# Side-chain changes in a nanobody against a DUF930 protein

The target was a DUF930 domain-containing protein from Ancylobacter.

Target sequence: MIRATRMLSEQALDSPRSRGLRRSLATLAGDERMAQLCDLEAMEQVQAWNASFQPDRLVDYALSDTRMEGDTLVAHGGAFRSRRQWYEISFRCELDPSQRKVIGFAFHVGEAIPRDEWAIDNLAASR

Starting nanobody, numbered sequentially along its chain: QVQLQESGGGLEQAGDSLRLSCAASGLTFSRFSMGWFRQAPGKEREFVAYIRFNGGYTYYTNSVKGRFTISRDNAKNTVYLQMNSLKPEDTAVYYCARRKEGTGSFLKEKNLYWGQGTQVTVSS

Predicted complex (target, then binder):
Amino acid sequence: MIRATRMLSEQALDSPRSRGLRRSLATLAGDERMAQLCDLEAMEQVQAWNASFQPDRLVDYALSDTRMEGDTLVAHGGAFRSRRQWYEISFRCELDPSQRKVIGFAFHVGEAIPRDEWAIDNLAASR
Amino acid sequence: QVQLQESGGGLEQAGDSLRLSCAASGLTFSRFSMGWFRQAPGKEREFVAYIRFNGGYTYYTNSVKGRFTISRDNAKNTVYLQMNSLKPEDTAVYYCARRKEGTGSFLKEKNLYWGQGTQVTVSS
Repeated sequence: MIRATRMLSEQALDSPRSRGLRRSLATLAGDERMAQLCDLEAMEQVQAWNASFQPDRLVDYALSDTRMEGDTLVAHGGAFRSRRQWYEISFRCELDPSQRKVIGFAFHVGEAIPRDEWAIDNLAASR
Repeated sequence: QVQLQESGGGLEQAGDSLRLSCAASGLTFSRFSMGWFRQAPGKEREFVAYIRFNGGYTYYTNSVKGRFTISRDNAKNTVYLQMNSLKPEDTAVYYCARRKEGTGSFLKEKNLYWGQGTQVTVSS
């Protein structure tokens, strides 16, 4: 896994373009809010790591369910979309619920998912 | 280690119905997607049906759509395949499968744990 040295989600949320996302997050239950923060962090970290990726969607449970290990959200079977292609991703996302932010992040970008495998995991739903 | 045990196979006539069951071991059954494959004599094992870990999404190969229904009971650690309107071409050994932890497509056998299989034979 690649260990992030700086968290990116808080800064991404502060941008004027993120006003709608901030309002949506404010209405979510704690578990759902934490998962959404982790998904945002994952997409920002993937793009910062390799600028050829432009993630526009991430499903952290696409291939298998997530789990909590203490205050860490673990996604072993996630998928993200970049440039009309789905890729596998796994990550560990450390959260501070009292501060409602991501405080640690590590990830691995896997292989591109062949298009004939998208339907079985419901990945073609929005394009 | 995951153990999967299929049951409910047998000899049926065309047009009949049959329900297969797959009992799974382990406390984490409800975290994993499950499905069924089948292998006819002399052919490669082929995908039949898939159900997401929470039961909220199912997917079928075209030849069984409308006739087969996959379901799961997470309280009983069991996956079912209801097979209606059976045809002779449904004759095969049916295997229950569970996705391994981590990433990977359900369509790739290396990403799955397998049961022992149960024989279904459909006569005309």

All structures and binding outcomes described here were predicted by computer rather than measured.

## Trial 1: Arg52 to Asn

The bottom line on Arg52 to Asn was much poorer predicted binding. In the starting nanobody, this CDR2 arginine lay against target Tyr61 and hydrogen-bonded to the backbone of target Asp121. With asparagine, no reliable binding arrangement emerged, probably because the shorter side chain could not span both partners. The starting design remained the current lead.

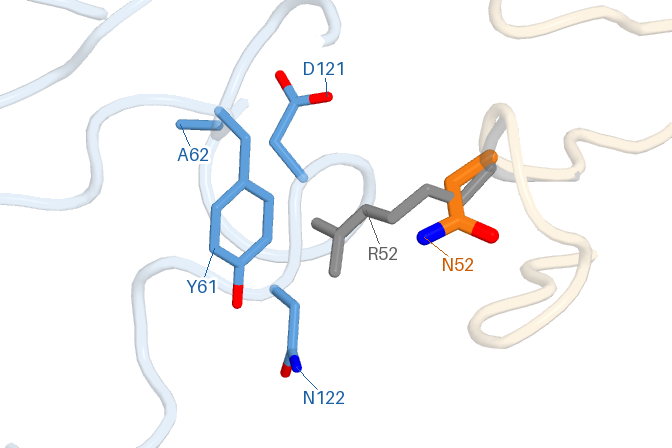
Arg52 to Asn near target Tyr61 and Asp121, with the old side chain gray, the new one orange and target residues blue. Throughout, dashed lines are the polar contacts of just the one model drawn; the text counts only contacts that most of the models share.

## Trial 2: Phe53 to Tyr and Tyr57 to Asp

Phe53 to Tyr with Tyr57 to Asp was predicted to underperform the current lead by a wide margin. In CDR2, Phe53 had rested on target Tyr61 and Asp65, while Tyr57 had touched target Asn122 and hydrogen-bonded to the backbone of target Ala119. The variant could not be placed with confidence, and this trial alone could not separate the two effects.

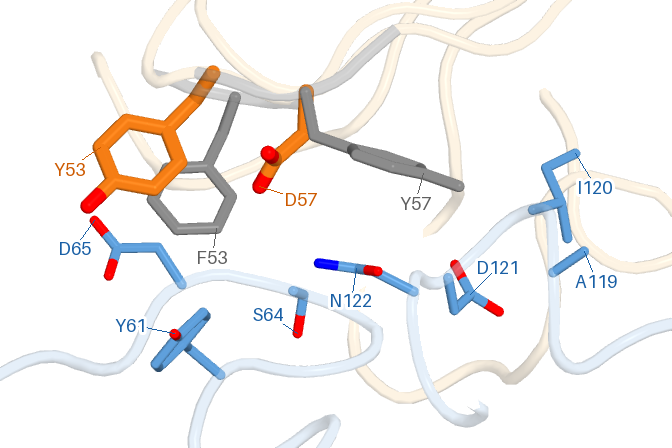
Phe53 to Tyr and Tyr57 to Asp, with target Tyr61, Asp65, Ala119 and Asn122.

## Trial 3: Arg99 to Met

With Arg99 to Met, the modelled complex seemed far more loosely bound. This CDR3 arginine had leaned on target Leu63, hydrogen-bonded to its backbone and formed a salt bridge with target Asp121. Methionine is long but offers neither a charge nor a side-chain hydrogen-bond donor, which may explain why the variant found no convincing fit.

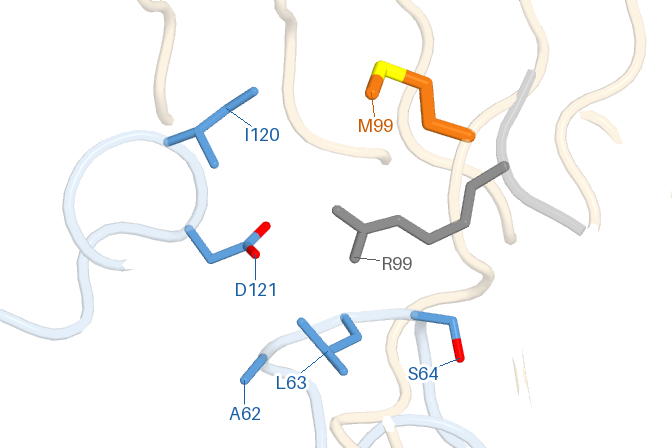
Arg99 to Met beside target Leu63 and Asp121.

## Trial 4: Thr28 to Ser and Thr103 to Leu

The prediction was that Thr28 to Ser with Thr103 to Leu, if tested, should come out ahead of the current lead. Position 28 in CDR1 made no consistent target contact with either side chain. In CDR3, Thr103 had only grazed target Leu63, whereas leucine settled against target Gly77 and Glu88. The neighbouring nanobody Gly104 also gained a backbone hydrogen bond to Glu88.

Leucine reaches farther than threonine and can cover the exposed backbone of a glycine and the carbon stem of a glutamate. That made it the likelier contributor, although neither change was tried alone. Both were carried forward in the new lead.

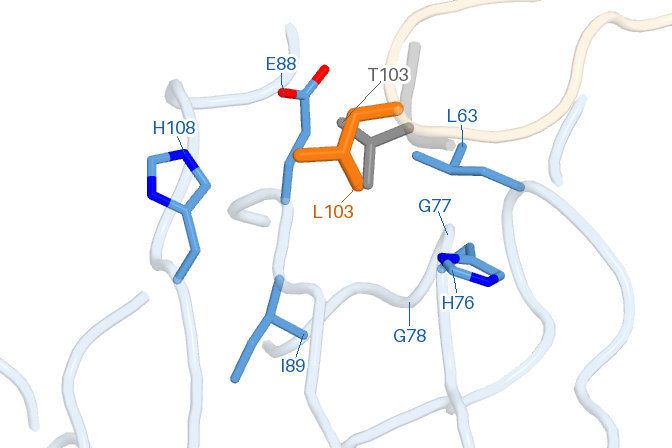
Thr103 to Leu among target Leu63, Gly77 and Glu88.

## Trial 5: Glu101 to Arg and Gly102 to Ser

The mutant combining Glu101 to Arg and Gly102 to Ser was classed as strongly affinity-reducing in the prediction. In CDR3, Glu101 had formed a salt bridge with target Arg67 and both touched and hydrogen-bonded to target His76. Gly102 had brushed target Leu63, Ser64, His76 and Gly77. The variant had no dependable placement: arginine may have repelled Arg67, serine may have crowded the loop, or both.

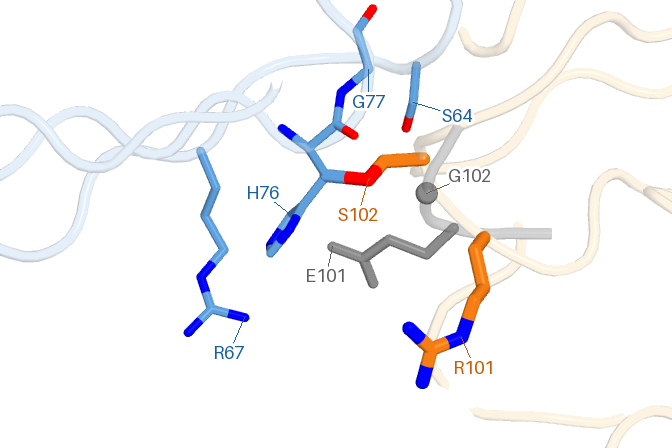
Glu101 to Arg and Gly102 to Ser, with target Ser64, Arg67, His76 and Gly77.

## Trial 6: Phe106 to Tyr and Leu107 to Ile

Phe106 to Tyr with Leu107 to Ile amounted to a large downgrade in predicted binding. Both original CDR3 residues had pressed against target Ile120, and Leu107 also met target Glu117. Conservative as the changes looked, they left the binding mode unresolved. An added hydroxyl or a shifted branch point could each have disturbed the close nonpolar fit around Ile120.

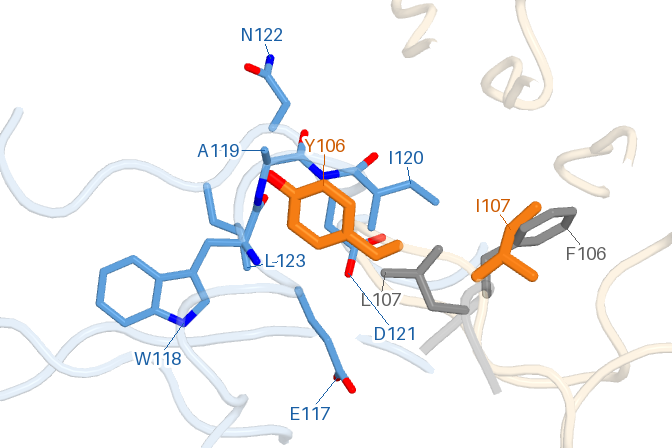
Phe106 to Tyr and Leu107 to Ile near target Glu117 and Ile120.

## Trial 7: Gly104 to Arg

The verdict on Gly104 to Arg was far poorer computed binding. The backbone of this CDR3 glycine had hydrogen-bonded to target Glu88, and no trustworthy complex formed with arginine. Although a positive charge near a glutamate might look attractive, the loop probably depended on glycine's small size or its unusual backbone freedom.

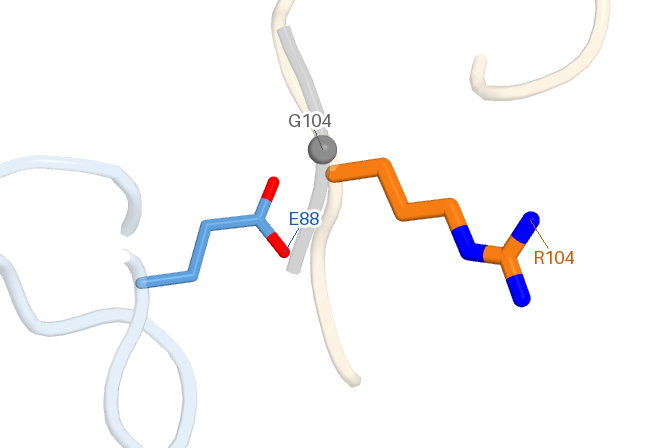
Gly104 to Arg beside target Glu88.

## Trial 8: Tyr57 to Asp

On its own, Tyr57 to Asp greatly underperformed the current lead in the prediction. The CDR2 tyrosine had reached the backbone of target Ala119 with a hydrogen bond while lying against target Asn122. Aspartate, short and negatively charged, probably could do neither job, and the nanobody's position became uncertain. This change could thus have been enough to account for trial 2.

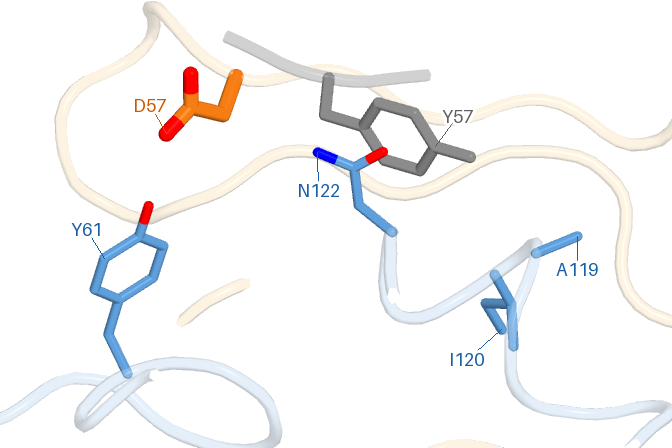
Tyr57 to Asp with target Ala119, Ile120 and Asn122.

## Trial 9: Gly104 to Tyr and Leu107 to Ile

With Gly104 to Tyr and Leu107 to Ile, the predicted complex seemed much more loosely bound. In the lead's CDR3, Gly104 had hydrogen-bonded to target Glu88 and Leu107 had contacted target Glu117 and Ile120. The variant lacked a well-defined interface. Bulk at position 104 was a plausible cause, given trial 7, but the isoleucine could also have contributed.

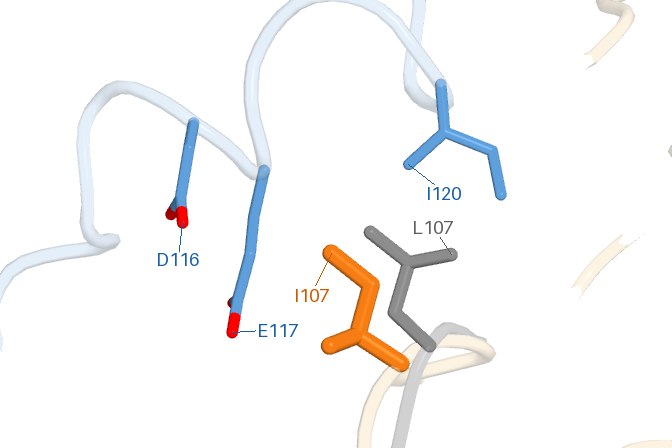
Leu107 to Ile near target Asp116, Glu117 and Ile120.

## Trial 10: Gly104 to Ala and Lys108 to Arg

If tested, Gly104 to Ala with Lys108 to Arg was expected to finish far behind the current lead. Lys108 in CDR3 had only skimmed target Glu117, whereas Gly104 held the backbone hydrogen bond to target Glu88. No credible arrangement was found for the pair. Since arginine preserved the charge at 108, even a methyl group at 104 may have been too much, though alanine was not tried alone.

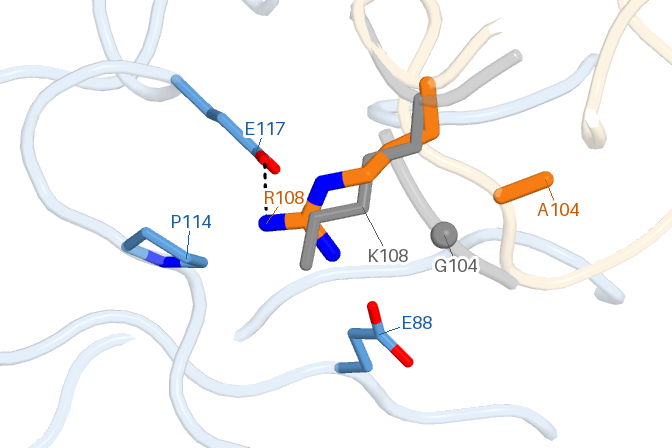
Gly104 to Ala and Lys108 to Arg, with target Glu88, Pro114 and Glu117.

## Trial 11: Phe53 to His and Leu103 to Val

Phe53 to His with Leu103 to Val was predicted to be sharply affinity-reducing. Phe53 in CDR2 had covered target Tyr61 and Asp65, and Leu103 in CDR3 had covered target Gly77 and Glu88. Histidine is smaller and more polar than phenylalanine, and valine is shorter than leucine. Either could have cost useful contact surface, but the modelled complex was too uncertain to show which.

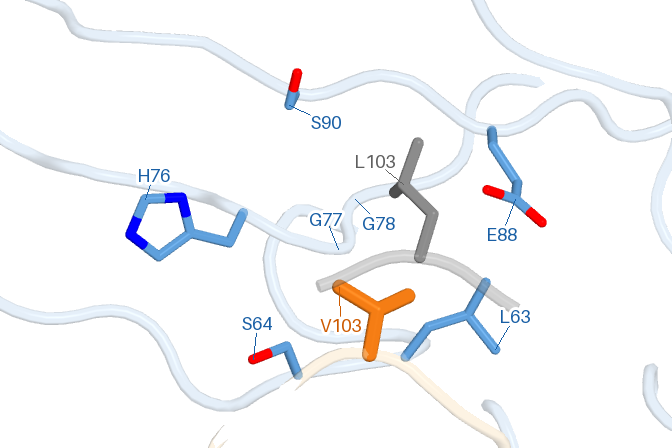
Leu103 to Val among target His76, Gly77 and Glu88.

## Trial 12: Phe53 to Tyr

Phe53 to Tyr alone was best thought of as a major downgrade to predicted binding. The CDR2 phenylalanine had sat against target Tyr61 and Asp65, and adding one hydroxyl left the nanobody without a clear docking position. The site may prefer a wholly nonpolar ring, although no specific clash was established.

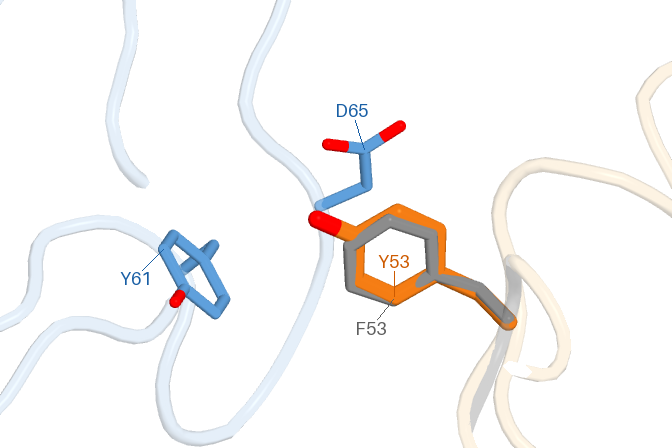
Phe53 to Tyr beside target Tyr61 and Asp65.

## Trial 13: Tyr59 to Leu and Ser105 to Asn

The upshot of Tyr59 to Leu with Ser105 to Asn was much poorer modelled binding. Tyr59 in CDR2 had lain across target Ala119 and Ile120, and Ser105 in CDR3 had tucked against target Glu117. The variant's contacts could not be assigned reliably. Losing the broad ring or enlarging the small serine might each have spoiled the fit.

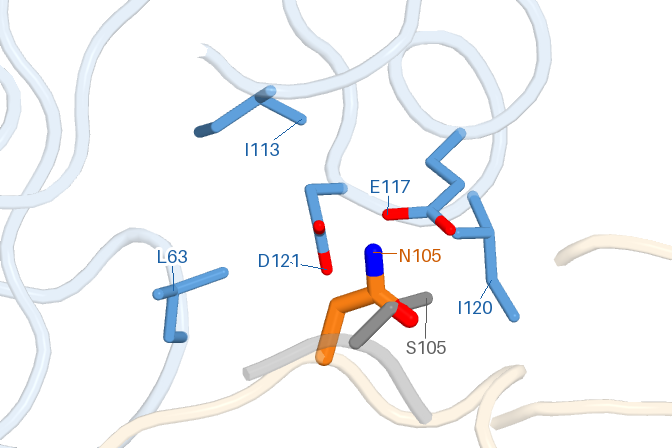
Ser105 to Asn near target Glu117, Ile120 and Asp121.

## Trial 14: Tyr57 to Gly

Set against the current lead, Tyr57 to Gly fell far short in predicted binding. Glycine removed the CDR2 side chain that had engaged target Ala119 and Asn122, and no secure placement remained. Together with trial 8, this suggested that losing the tyrosine was costly even when no negative charge was introduced.

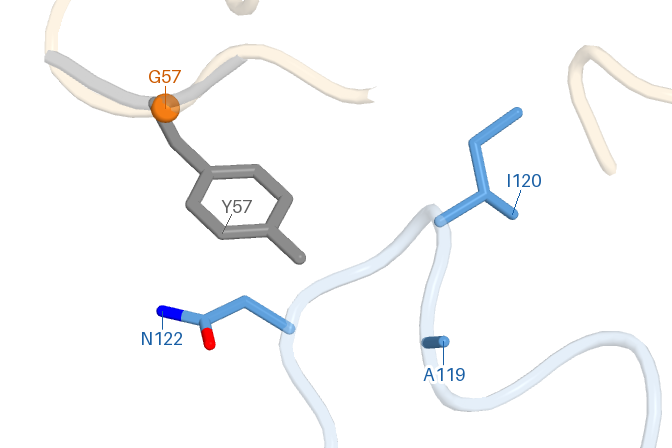
Tyr57 to Gly with target Ala119, Ile120 and Asn122.

## Trial 15: Arg99 to Thr and Leu107 to Ala

With Arg99 to Thr and Leu107 to Ala, the computed complex appeared far less tightly bound. In the current lead, Arg99 hydrogen-bonded to the backbone of target Leu63, and Leu107 rested on target Glu117 and Ile120. Both changes shortened CDR3 side chains, plausibly putting those partners out of reach, and the binding geometry was left in doubt.

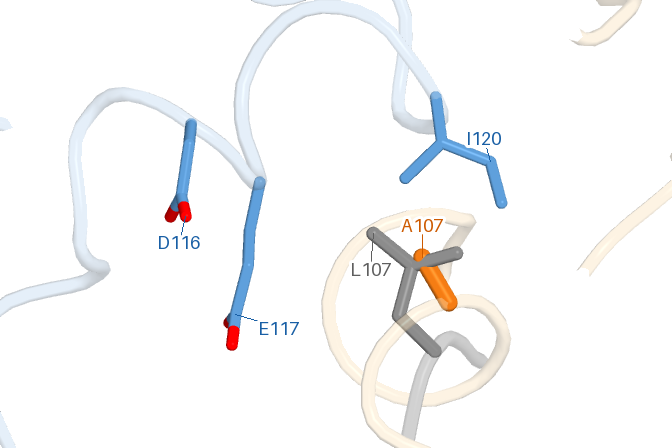
Leu107 to Ala near target Asp116, Glu117 and Ile120.

## Trial 16: Ser105 to His

Put to a test, Ser105 to His would be expected to trail the current lead by a long way. This CDR3 serine had fitted against target Glu117, and histidine yielded no convincing complex. Limited room was a reasonable inference, consistent with the asparagine-containing variant of trial 13. The design from trial 4 remained the lead.

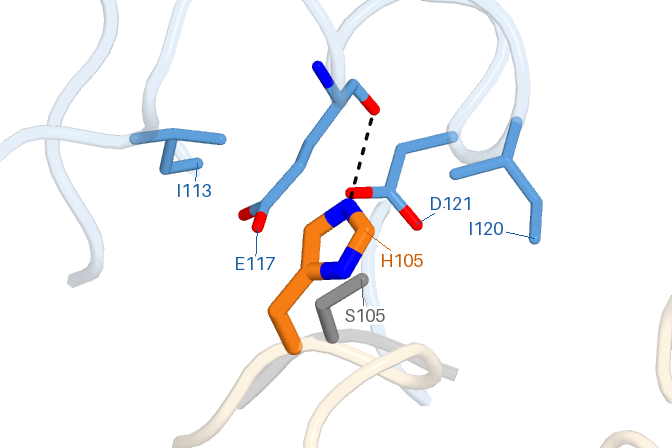
Ser105 to His among target Ile113, Glu117, Ile120 and Asp121.

## Trial 17: Arg99 to Lys

The Arg99 to Lys mutant was classed as strongly affinity-enhancing in the prediction. Lysine kept the hydrogen bond to the backbone of target Leu63. Elsewhere in CDR3, Gly102 gained a backbone hydrogen bond to target Ser64, while Glu101 lost its hydrogen bond to target His76.

Unlike methionine or threonine, lysine retains a positively charged donor on a long chain, and its smaller tip may have let the loop settle better than arginine did. The exchange of hydrogen bonds did not by itself explain so large a gain. The change was carried forward in the new lead.

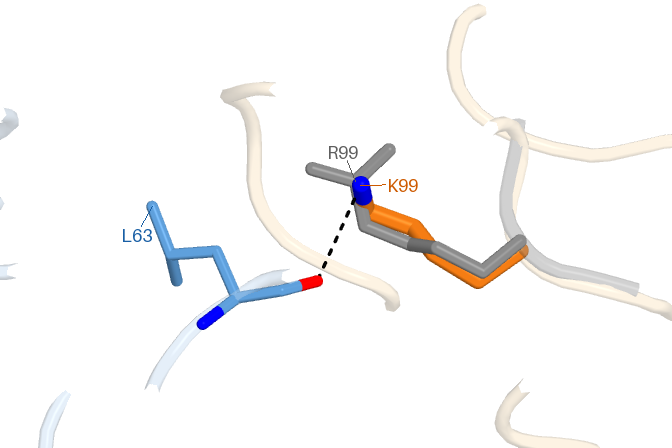
Arg99 to Lys beside target Leu63.

## Trial 18: Phe53 to Tyr

Phe53 to Tyr, now made alongside Lys99, represented a downgrade to predicted binding. This time the complex stayed well defined, and the CDR2 tyrosine met target Tyr61 and Asp65 just as phenylalanine had, so the contacts did not explain the loss. The penalty was milder than in trial 12, perhaps because the revised CDR3 helped hold the nanobody in place. Phenylalanine was kept.

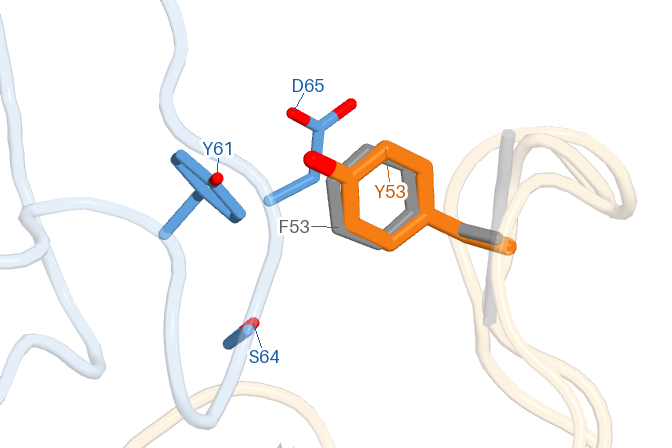
Phe53 to Tyr with target Tyr61, Ser64 and Asp65.

## The best design

The best design came from trial 17 and carried Thr28 to Ser, Arg99 to Lys and Thr103 to Leu. It was predicted to bind far better than the starting nanobody, with a confidently modelled interface.

Final sequence: QVQLQESGGGLEQAGDSLRLSCAASGLSFSRFSMGWFRQAPGKEREFVAYIRFNGGYTYYTNSVKGRFTISRDNAKNTVYLQMNSLKPEDTAVYYCARKKEGLGSFLKEKNLYWGQGTQVTVSS

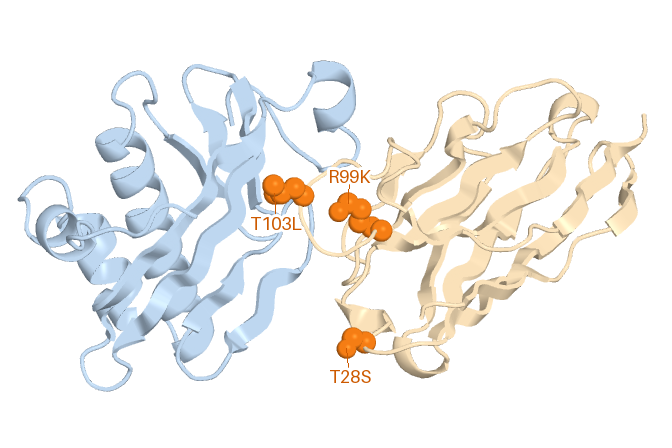
The whole final complex, with the target pale blue, the nanobody pale orange and the side chains that differ from the start as orange spheres.

## What this target wants from a binder

The predictions favored aromatic and nonpolar side chains around target Ile120, supplied by nanobody Phe47, Tyr50, Tyr57, Tyr59, Phe106 and Leu107. In CDR2, single changes supported keeping the long Arg52 between target Tyr61 and Asp121, the plain ring of Phe53 on target Tyr61 and Asp65, and Tyr57 with its hydrogen bond to target Ala119.

In CDR3, the clearest predicted preference was for lysine at 99, bonded to the backbone of target Leu63. The favored loop also had an acidic Glu101 facing target Arg67, Leu103 against target Gly77 and Glu88, a small Ser105, and glycines at 102 and 104 making backbone hydrogen bonds. Nanobody Arg31 and Lys108 added salt bridges to target Asp65 and Glu117, respectively. The evidence was weaker for nanobody positions 59, 101 to 103 and 106 to 108, which were changed only in pairs, and positions 31, 47 and 50 were never varied.

The predictions argued against shortening nanobody Arg52 or Tyr57, removing the charge at 99, adding polarity at 53, or adding bulk at 104 or 105. They favored a binder that covered the target's nonpolar patch, reached its exposed backbone with long hydrogen-bond donors and stayed small where CDR3 ran close to the surface.